The target is the large ribosomal subunit protein eL22, from Eumetazoa: MAPVKSKKASKKKSTLTFNIDCTHPVEDGIMKVDDLKNFLLSKIKVNNKLNNLDQITLEAAKNKISLVSEKPFSKRYLKYLTKKYLKKNNLRDWLRVVASSHTDYELRYFQINNDDDEENDDNE

The starting design is a 63-residue minibinder: NKEEEERMEREIRELLAGFTPKEILDIFPEFKKRNPKASKRIFKRLQRILLKIIKERRRKRKQ

Modelled complex:
Amino acid sequence: MAPVKSKKASKKKSTLTFNIDCTHPVEDGIMKVDDLKNFLLSKIKVNNKLNNLDQITLEAAKNKISLVSEKPFSKRYLKYLTKKYLKKNNLRDWLRVVASSHTDYELRYFQINNDDDEENDDNE
Amino acid sequence: NKEEEERMEREIRELLAGFTPKEILDIFPEFKKRNPKASKRIFKRLQRILLKIIKERRRKRKQ
């Protein structure tokens, strides 16, 4: 099946990269990107404790979080943890975690004046 | 009715002049806690006003 393809060259490396763009809320002064980074470092589990931070790299730069994983890692798990951060910091009423690309999320404000009430439930 | 909303927005903006952006947003959960029976329409109106204030301050800082 497909397992053998992971040995072909490095074009589909085992390295996964995900990003969270926090530009809007950080520039507005309602959160700090380093605070989110520390939250994620404290909450990410990779099945067992032996896969500590050595296999996951988190960087915070220019209002963005970059996560690099050398093991399988779920983009949806990252969304889940980001939502928990927003809830802990009372930001869930203001910000949603939106997939901006196959590998990236963005923190966007709800648009309250239009038909925004219906947009809370994005699949994936 | 529109005049009342604009006056309320102006009064809120003045009251919050010394607040940080995060403090401004933290008014909303406190308002919900103290007014659990308020209509959803009122909650959305407050949300709109608070967010508008935050975004206006960001624009002024970039000038």
């Amino acid at each position: 099946m497909a397992p053998v393809k992971s040995k072909k060259a490095s074009k589909k490396k085992s390295t996964l990269t995900f990003n969270i763009d926090c530009t809007h809320p950080v520039e507005d002064g309602i959160m700090k990107v380093d605070d989110l980074k520390n939250f994620l470092l404290s909450k990410i589990k990779v099945n067992n404790k032996l896969n500590n931070l050595d296999q996951i790299t988190l960087e915070a730069a220019k209002n963005k979080i970059s996560l690099v994983s050398e093991k399988p890692f779920s983009k949806r798990y990252l969304k889940y943890l980001t939502k928990k951060y927003l809830k802990k910091n009372n930001l869930r009423d203001w910000l949603r975690v939106v997939a901006s690309s196959h590998t990236d999320y963005e923190l966007r404000y709800f648009q309250i004046n239009n038909d925004d009430d219906e947009e809370n439930d994005d699949n994936e | 009715n529109k005049e009342e909303e604009e006056r309320m927005e102006r009064e809120i903006r003045e009251l919050l002049a010394g607040f940080t952006p995060k403090e401004i947003l933290d008014i909303f959960p406190e308002f919900k806690k103290r007014n659990p029976k308020a209509s959803k329409r009122i909650f959305k109106r407050l949300q709109r006003i608070l967010l508008k204030i935050i975004k206006e301050r960001r624009r002024k800082r970039k000038q």

The target's site combines hydrophobic residues (Ile30, Trp94, Tyr109, Ile112) with acidic ones (Glu27, Asp28, Asp93), and the binder meets it with its second and third helices. All structures and outcomes here are computed rather than measured. Each step makes swaps in the template, the best design so far.

Step 1. If the template acquires Leu25Tyr, Lys44Arg and Arg61Leu, which way would binding move?

Result: Sharply downward, most likely. In the template, Leu25 rests on the target's Ile30 and Trp94, Lys44 grazes the target, and Arg61 hydrogen-bonds to the target's Glu27 backbone. The variant cannot be placed reliably, so its contacts offer no explanation.

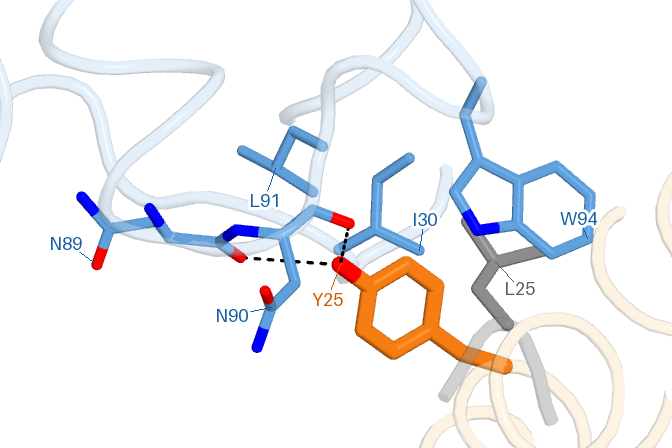
Leu25Tyr near the target's Ile30 and Trp94, with the old side chain gray, the new one orange and target residues blue. Each close-up shows one of several predicted models, with close polar atoms joined by dashes; a bond that most other predictions lack is treated as absent in the text.

Step 2. Might the Pro21Asn, Lys44Arg variant be expected to bind more poorly?

Result: No; it should bind better. Pro21 leans on the target's Gly29, whereas Asn21 hydrogen-bonds to the target's Asp28 backbone, which proline cannot do as a donor. Position 44 stays peripheral. The binder shifts, bringing Arg61 and Lys62 into salt bridges with the target's Asp28 and Glu27. These polar links may help, though neither swap is isolated. Both enter the template.

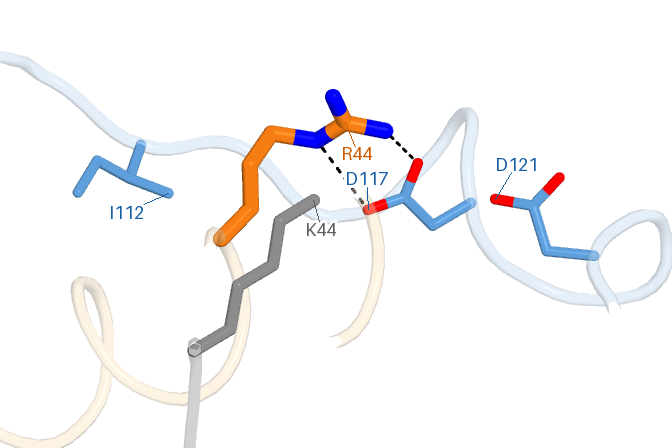
Lys44Arg near the target's Ile112 and Asp117.

Step 3. Should I expect Arg41Asn to boost binding?

Result: No, expect little change. Neither side chain at this third-helix position keeps a steady hold on the target, so there is probably little to lose. Arg41 stays.

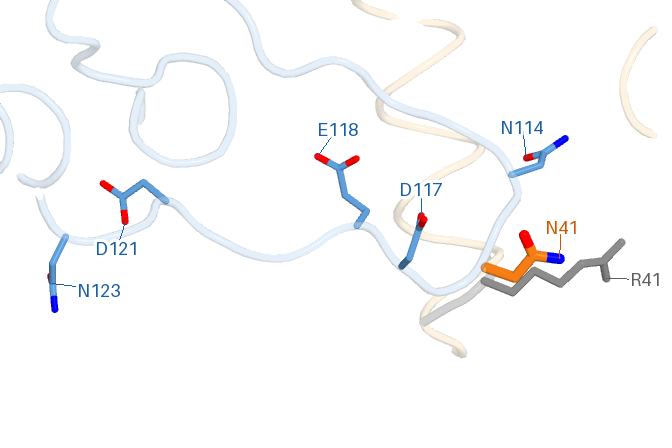
Arg41Asn with the target's Asn114, Asp117 and Glu118.

Step 4. Where does the Arg41His, Leu50Tyr, Arg58Lys variant stand relative to the template in binding?

Result: Behind it, as predicted. Position 41 remains out of contact, and Tyr50 meets the target's Trp94 as leucine does. Arg58 forms a salt bridge with the target's Asp28, but Lys58 pairs with the target's Glu27 instead, and Lys62 loses that partner. This exchange may be costly, as may tyrosine's bulk. The template stands.

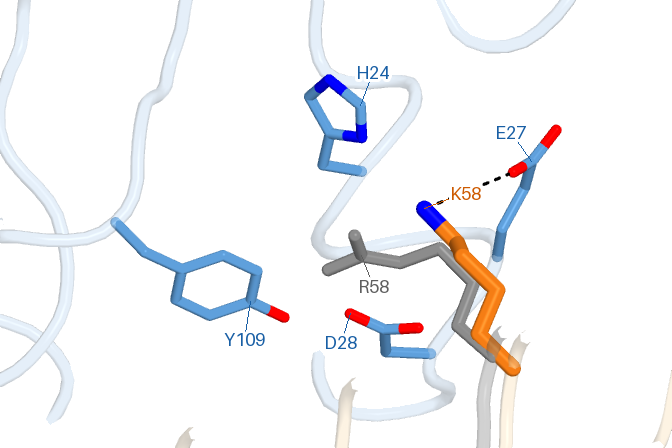
Arg58Lys among the target's His24, Glu27 and Asp28.

Step 5. Suppose the template takes Leu25Arg, Phe28His and Arg58Lys: where would binding go?

Result: Downward, most likely. Arg25 adds hydrogen bonds to the target's backbone, and His28 adds one to the target's Asp93. However, the binder shifts, Lys58 again pairs with the target's Glu27, and Arg61 and Lys62 lose their salt bridges. The new bonds may not repay those losses or the replacement of hydrophobic side chains beside the target's Trp94. Nothing is kept.

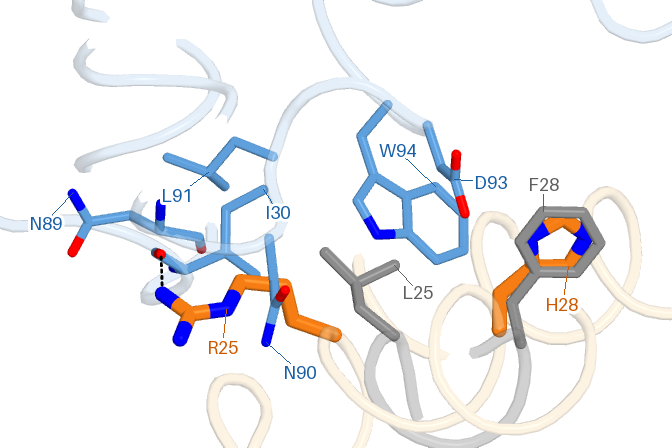
Leu25Arg and Phe28His near the target's Ile30, Asp93 and Trp94.

Step 6. Might Leu50Ile be expected to weaken binding?

Result: No; it should strengthen it. Both isomers sit against the target's Trp94, but the binder's Pro29 and Ile54 now also reach the target's Asn90 and Tyr109, respectively. Isoleucine branches closer to the backbone, which may seat the helices more snugly. Ile50 joins the template.

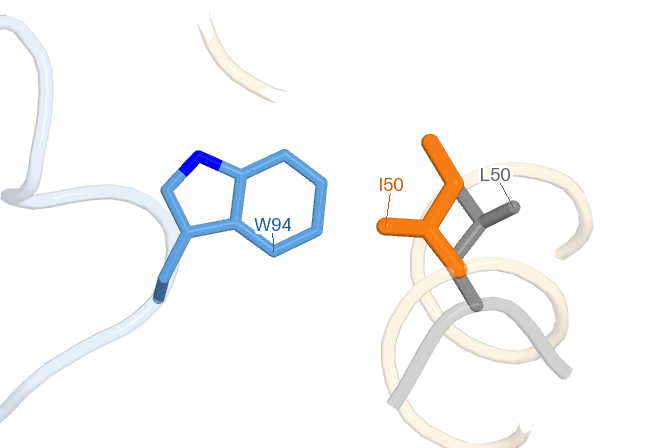
Leu50Ile beside the target's Trp94.

Step 7. Should I expect Leu51Tyr with Arg58Glu to boost binding?

Result: No, expect a steep decline. Leu51 nestles among the target's Trp94, Tyr109, Phe110 and Ile112; in a shifted pose, Tyr51 retains only Tyr109 and Ile112. Glu58 replaces a salt bridge with a negative charge beside the target's Asp28. Poor fit and repulsion could both contribute, and neither swap is kept.

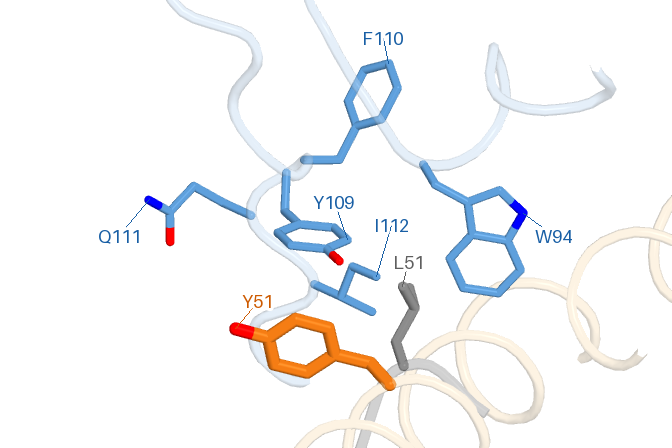
Leu51Tyr among the target's Trp94, Tyr109, Phe110 and Ile112.

Step 8. Where does the Lys40Arg variant stand against the template?

Result: About level in predicted binding. The swap preserves the charge at a third-helix position where neither residue steadily touches the target. Lys40 remains.

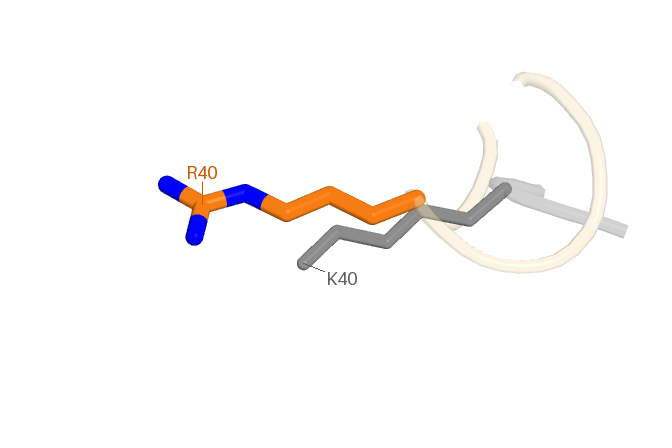
Lys40Arg, with no target residue close enough to draw.

Step 9. If the template acquires Lys52Met, Arg58Glu and Arg61Lys, which way would binding move?

Result: Far downward, most likely. Met52 gives up lysine's contact with the target's Ile112. Glu58 and Lys61 both forfeit salt bridges to the target's Asp28, and the binder shifts. Lys55 takes up that aspartate, apparently without making up for the charge reversal nearby. The template is unchanged.

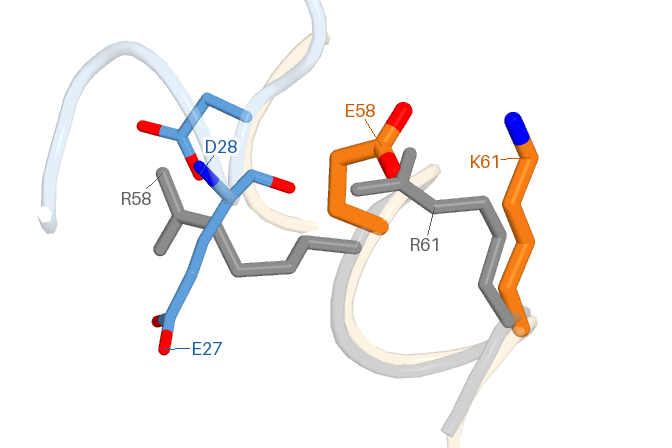
Arg58Glu and Arg61Lys near the target's Glu27 and Asp28, with the old binder laid onto the new pose.

Step 10. Might the Arg58Gln variant be expected to bind more poorly?

Result: Yes, much poorer binding is expected. Gln58 hydrogen-bonds to the target's Glu27 but cannot form a salt bridge with its Asp28, and the binder's Arg61 lets go of both. This lone swap shows that Arg58 matters in the prediction, and suggests that a neutral hydrogen bond cannot replace its charge pairing. Arg58 stays.

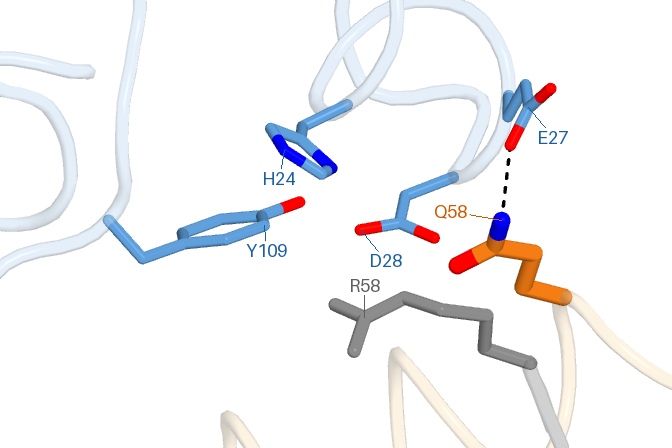
Arg58Gln among the target's His24, Glu27 and Asp28.

Step 11. Should I expect Lys32Glu, Arg48Gln and Arg58Pro to boost binding?

Result: No, expect a large decline. Lys32, on the second helix, pairs with the target's Asp93, whereas Glu32 confronts it with a like charge. Pro58 loses contact and may distort the third helix. Gln48 gains a hydrogen bond to the target's Ile112 backbone, seemingly too little to compensate. None is adopted.

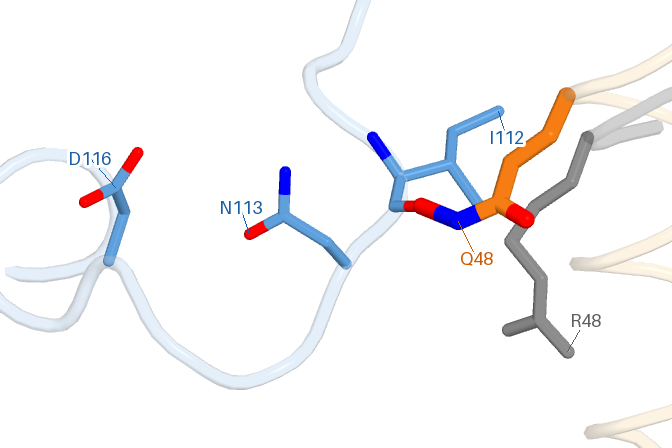
Arg48Gln near the target's Ile112 and Asn113.

Step 12. Where does the Leu25Val, Phe28Tyr variant stand relative to the template?

Result: Ahead in predicted binding. Val25 keeps leucine's contacts with the target's Ile30 and Trp94, and Tyr28 keeps phenylalanine's with the target's Asp93 and Trp94. A compact hydrophobic residue and an aromatic ring seem to suit this surface, but the unchanged contacts do not explain the gain or say which swap brings it. Both are carried forward.

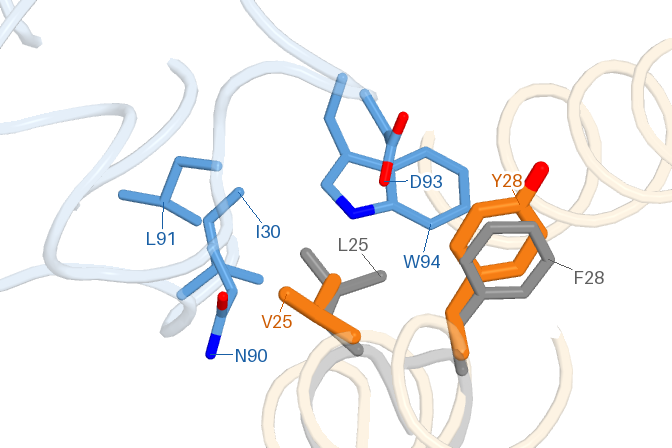
Leu25Val and Phe28Tyr around the target's Ile30, Asp93 and Trp94.

Step 13. Suppose the template takes Lys22Arg, Pro29Ala and Arg61Met: where would binding go?

Result: Upward, most likely. Lys22 only brushes the target, while Arg22, with its additional donors, hydrogen-bonds to the backbone of the target's Ile30 and Asn89. Ala29 still touches the target's Asn90, which the binder's Val25 and Asp26 now also engage. Met61 abandons arginine's bonds, so those appear dispensable here. Firmer anchoring of the second helix may explain the gain, though the swaps cannot be separated. All enter the template.

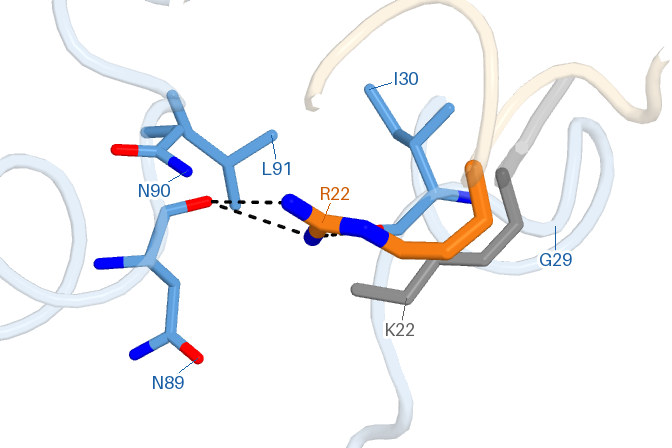
Lys22Arg near the target's Ile30 and Asn89.

Step 14. Might Arg48Asn be expected to weaken binding?

Result: No; binding should be similar. Arg48 lies against the target's Ile112 and Asn48 against its neighbour Asn113, apparently an even trade. The template keeps Arg48.

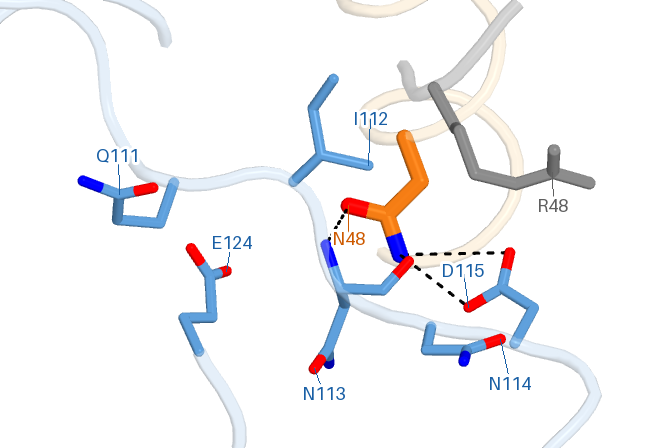
Arg48Asn beside the target's Ile112 and Asn113.

Step 15. Should I expect Lys32Thr, Gln47Ile and Arg58Asn to boost binding?

Result: No, expect a sharp decline. Thr32 loses the salt bridge to the target's Asp93, and Ile47 cannot keep glutamine's hydrogen bond to that residue's backbone. Asn58 offers the target's Asp28 only a neutral hydrogen bond. The binder's Leu51 also slips off the target's Trp94 and Ile112. Any of these losses could contribute, and the template stands.

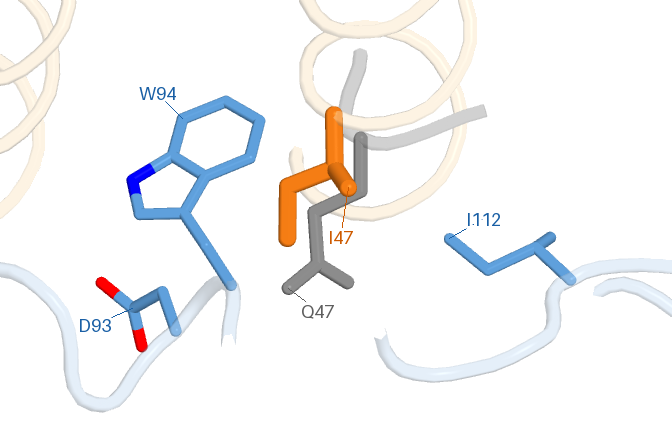
Gln47Ile among the target's Asp93, Trp94 and Ile112.

Step 16. Where does the Gln47Glu variant stand against the template?

Result: Behind it in predicted binding. Glutamate has nearly glutamine's shape but lacks its hydrogen-bond donor. It loses the bond to the target's Asp93 backbone and brings a negative charge near that aspartate, while the binder's Tyr28 also loses touch with it. The lost donor and the repulsion are plausible causes. Gln47 stays.

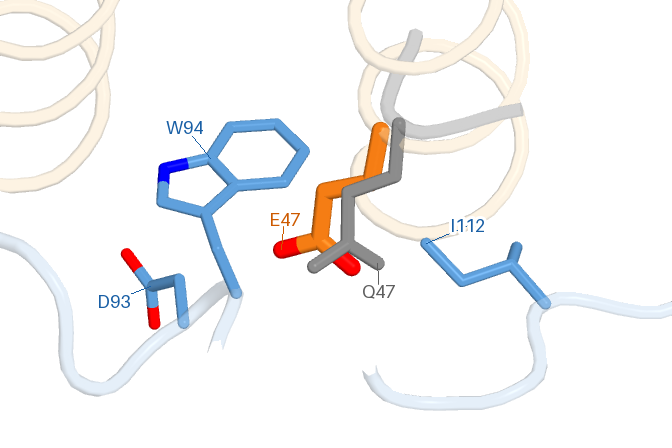
Gln47Glu among the target's Asp93, Trp94 and Ile112.

The best design overall is the template from step 13, carrying Pro21Asn, Lys22Arg, Leu25Val, Phe28Tyr, Pro29Ala, Lys44Arg, Leu50Ile and Arg61Met. It has a confidently modelled interface and is predicted to bind far better than the start.

Its sequence is: NKEEEERMEREIRELLAGFTNREIVDIYAEFKKRNPKASKRIFRRLQRIILKIIKERRRKMKQ

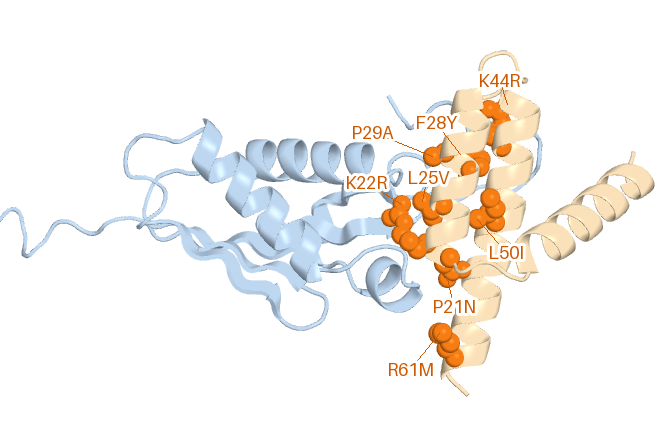
The whole final complex, with the target pale blue, the binder pale orange and side chains that differ from the start as orange spheres.

The predictions favor a binder that surrounds the target's Trp94 with aliphatic side chains (Val25, Ile50, Leu51) and an aromatic ring (Tyr28). Around that core, they favor Arg58 paired with the target's Asp28, Lys32 paired with its Asp93, and donors to the target's backbone at binder positions 21, 22 and 47. The evidence is most direct for Arg58, Gln47 and Ile50, each tested by a lone swap. Binder positions 40, 41 and 48 tolerate the single swaps tried, and 61 need not be charged.

The predictions argue against replacing Arg58, since every variant that does so falls behind, even with lysine, and against acidic side chains at binder positions 32, 47 and 58, which face target aspartates. Tyrosine at 25, 50 or 51 also warrants caution, though each appears only alongside other swaps.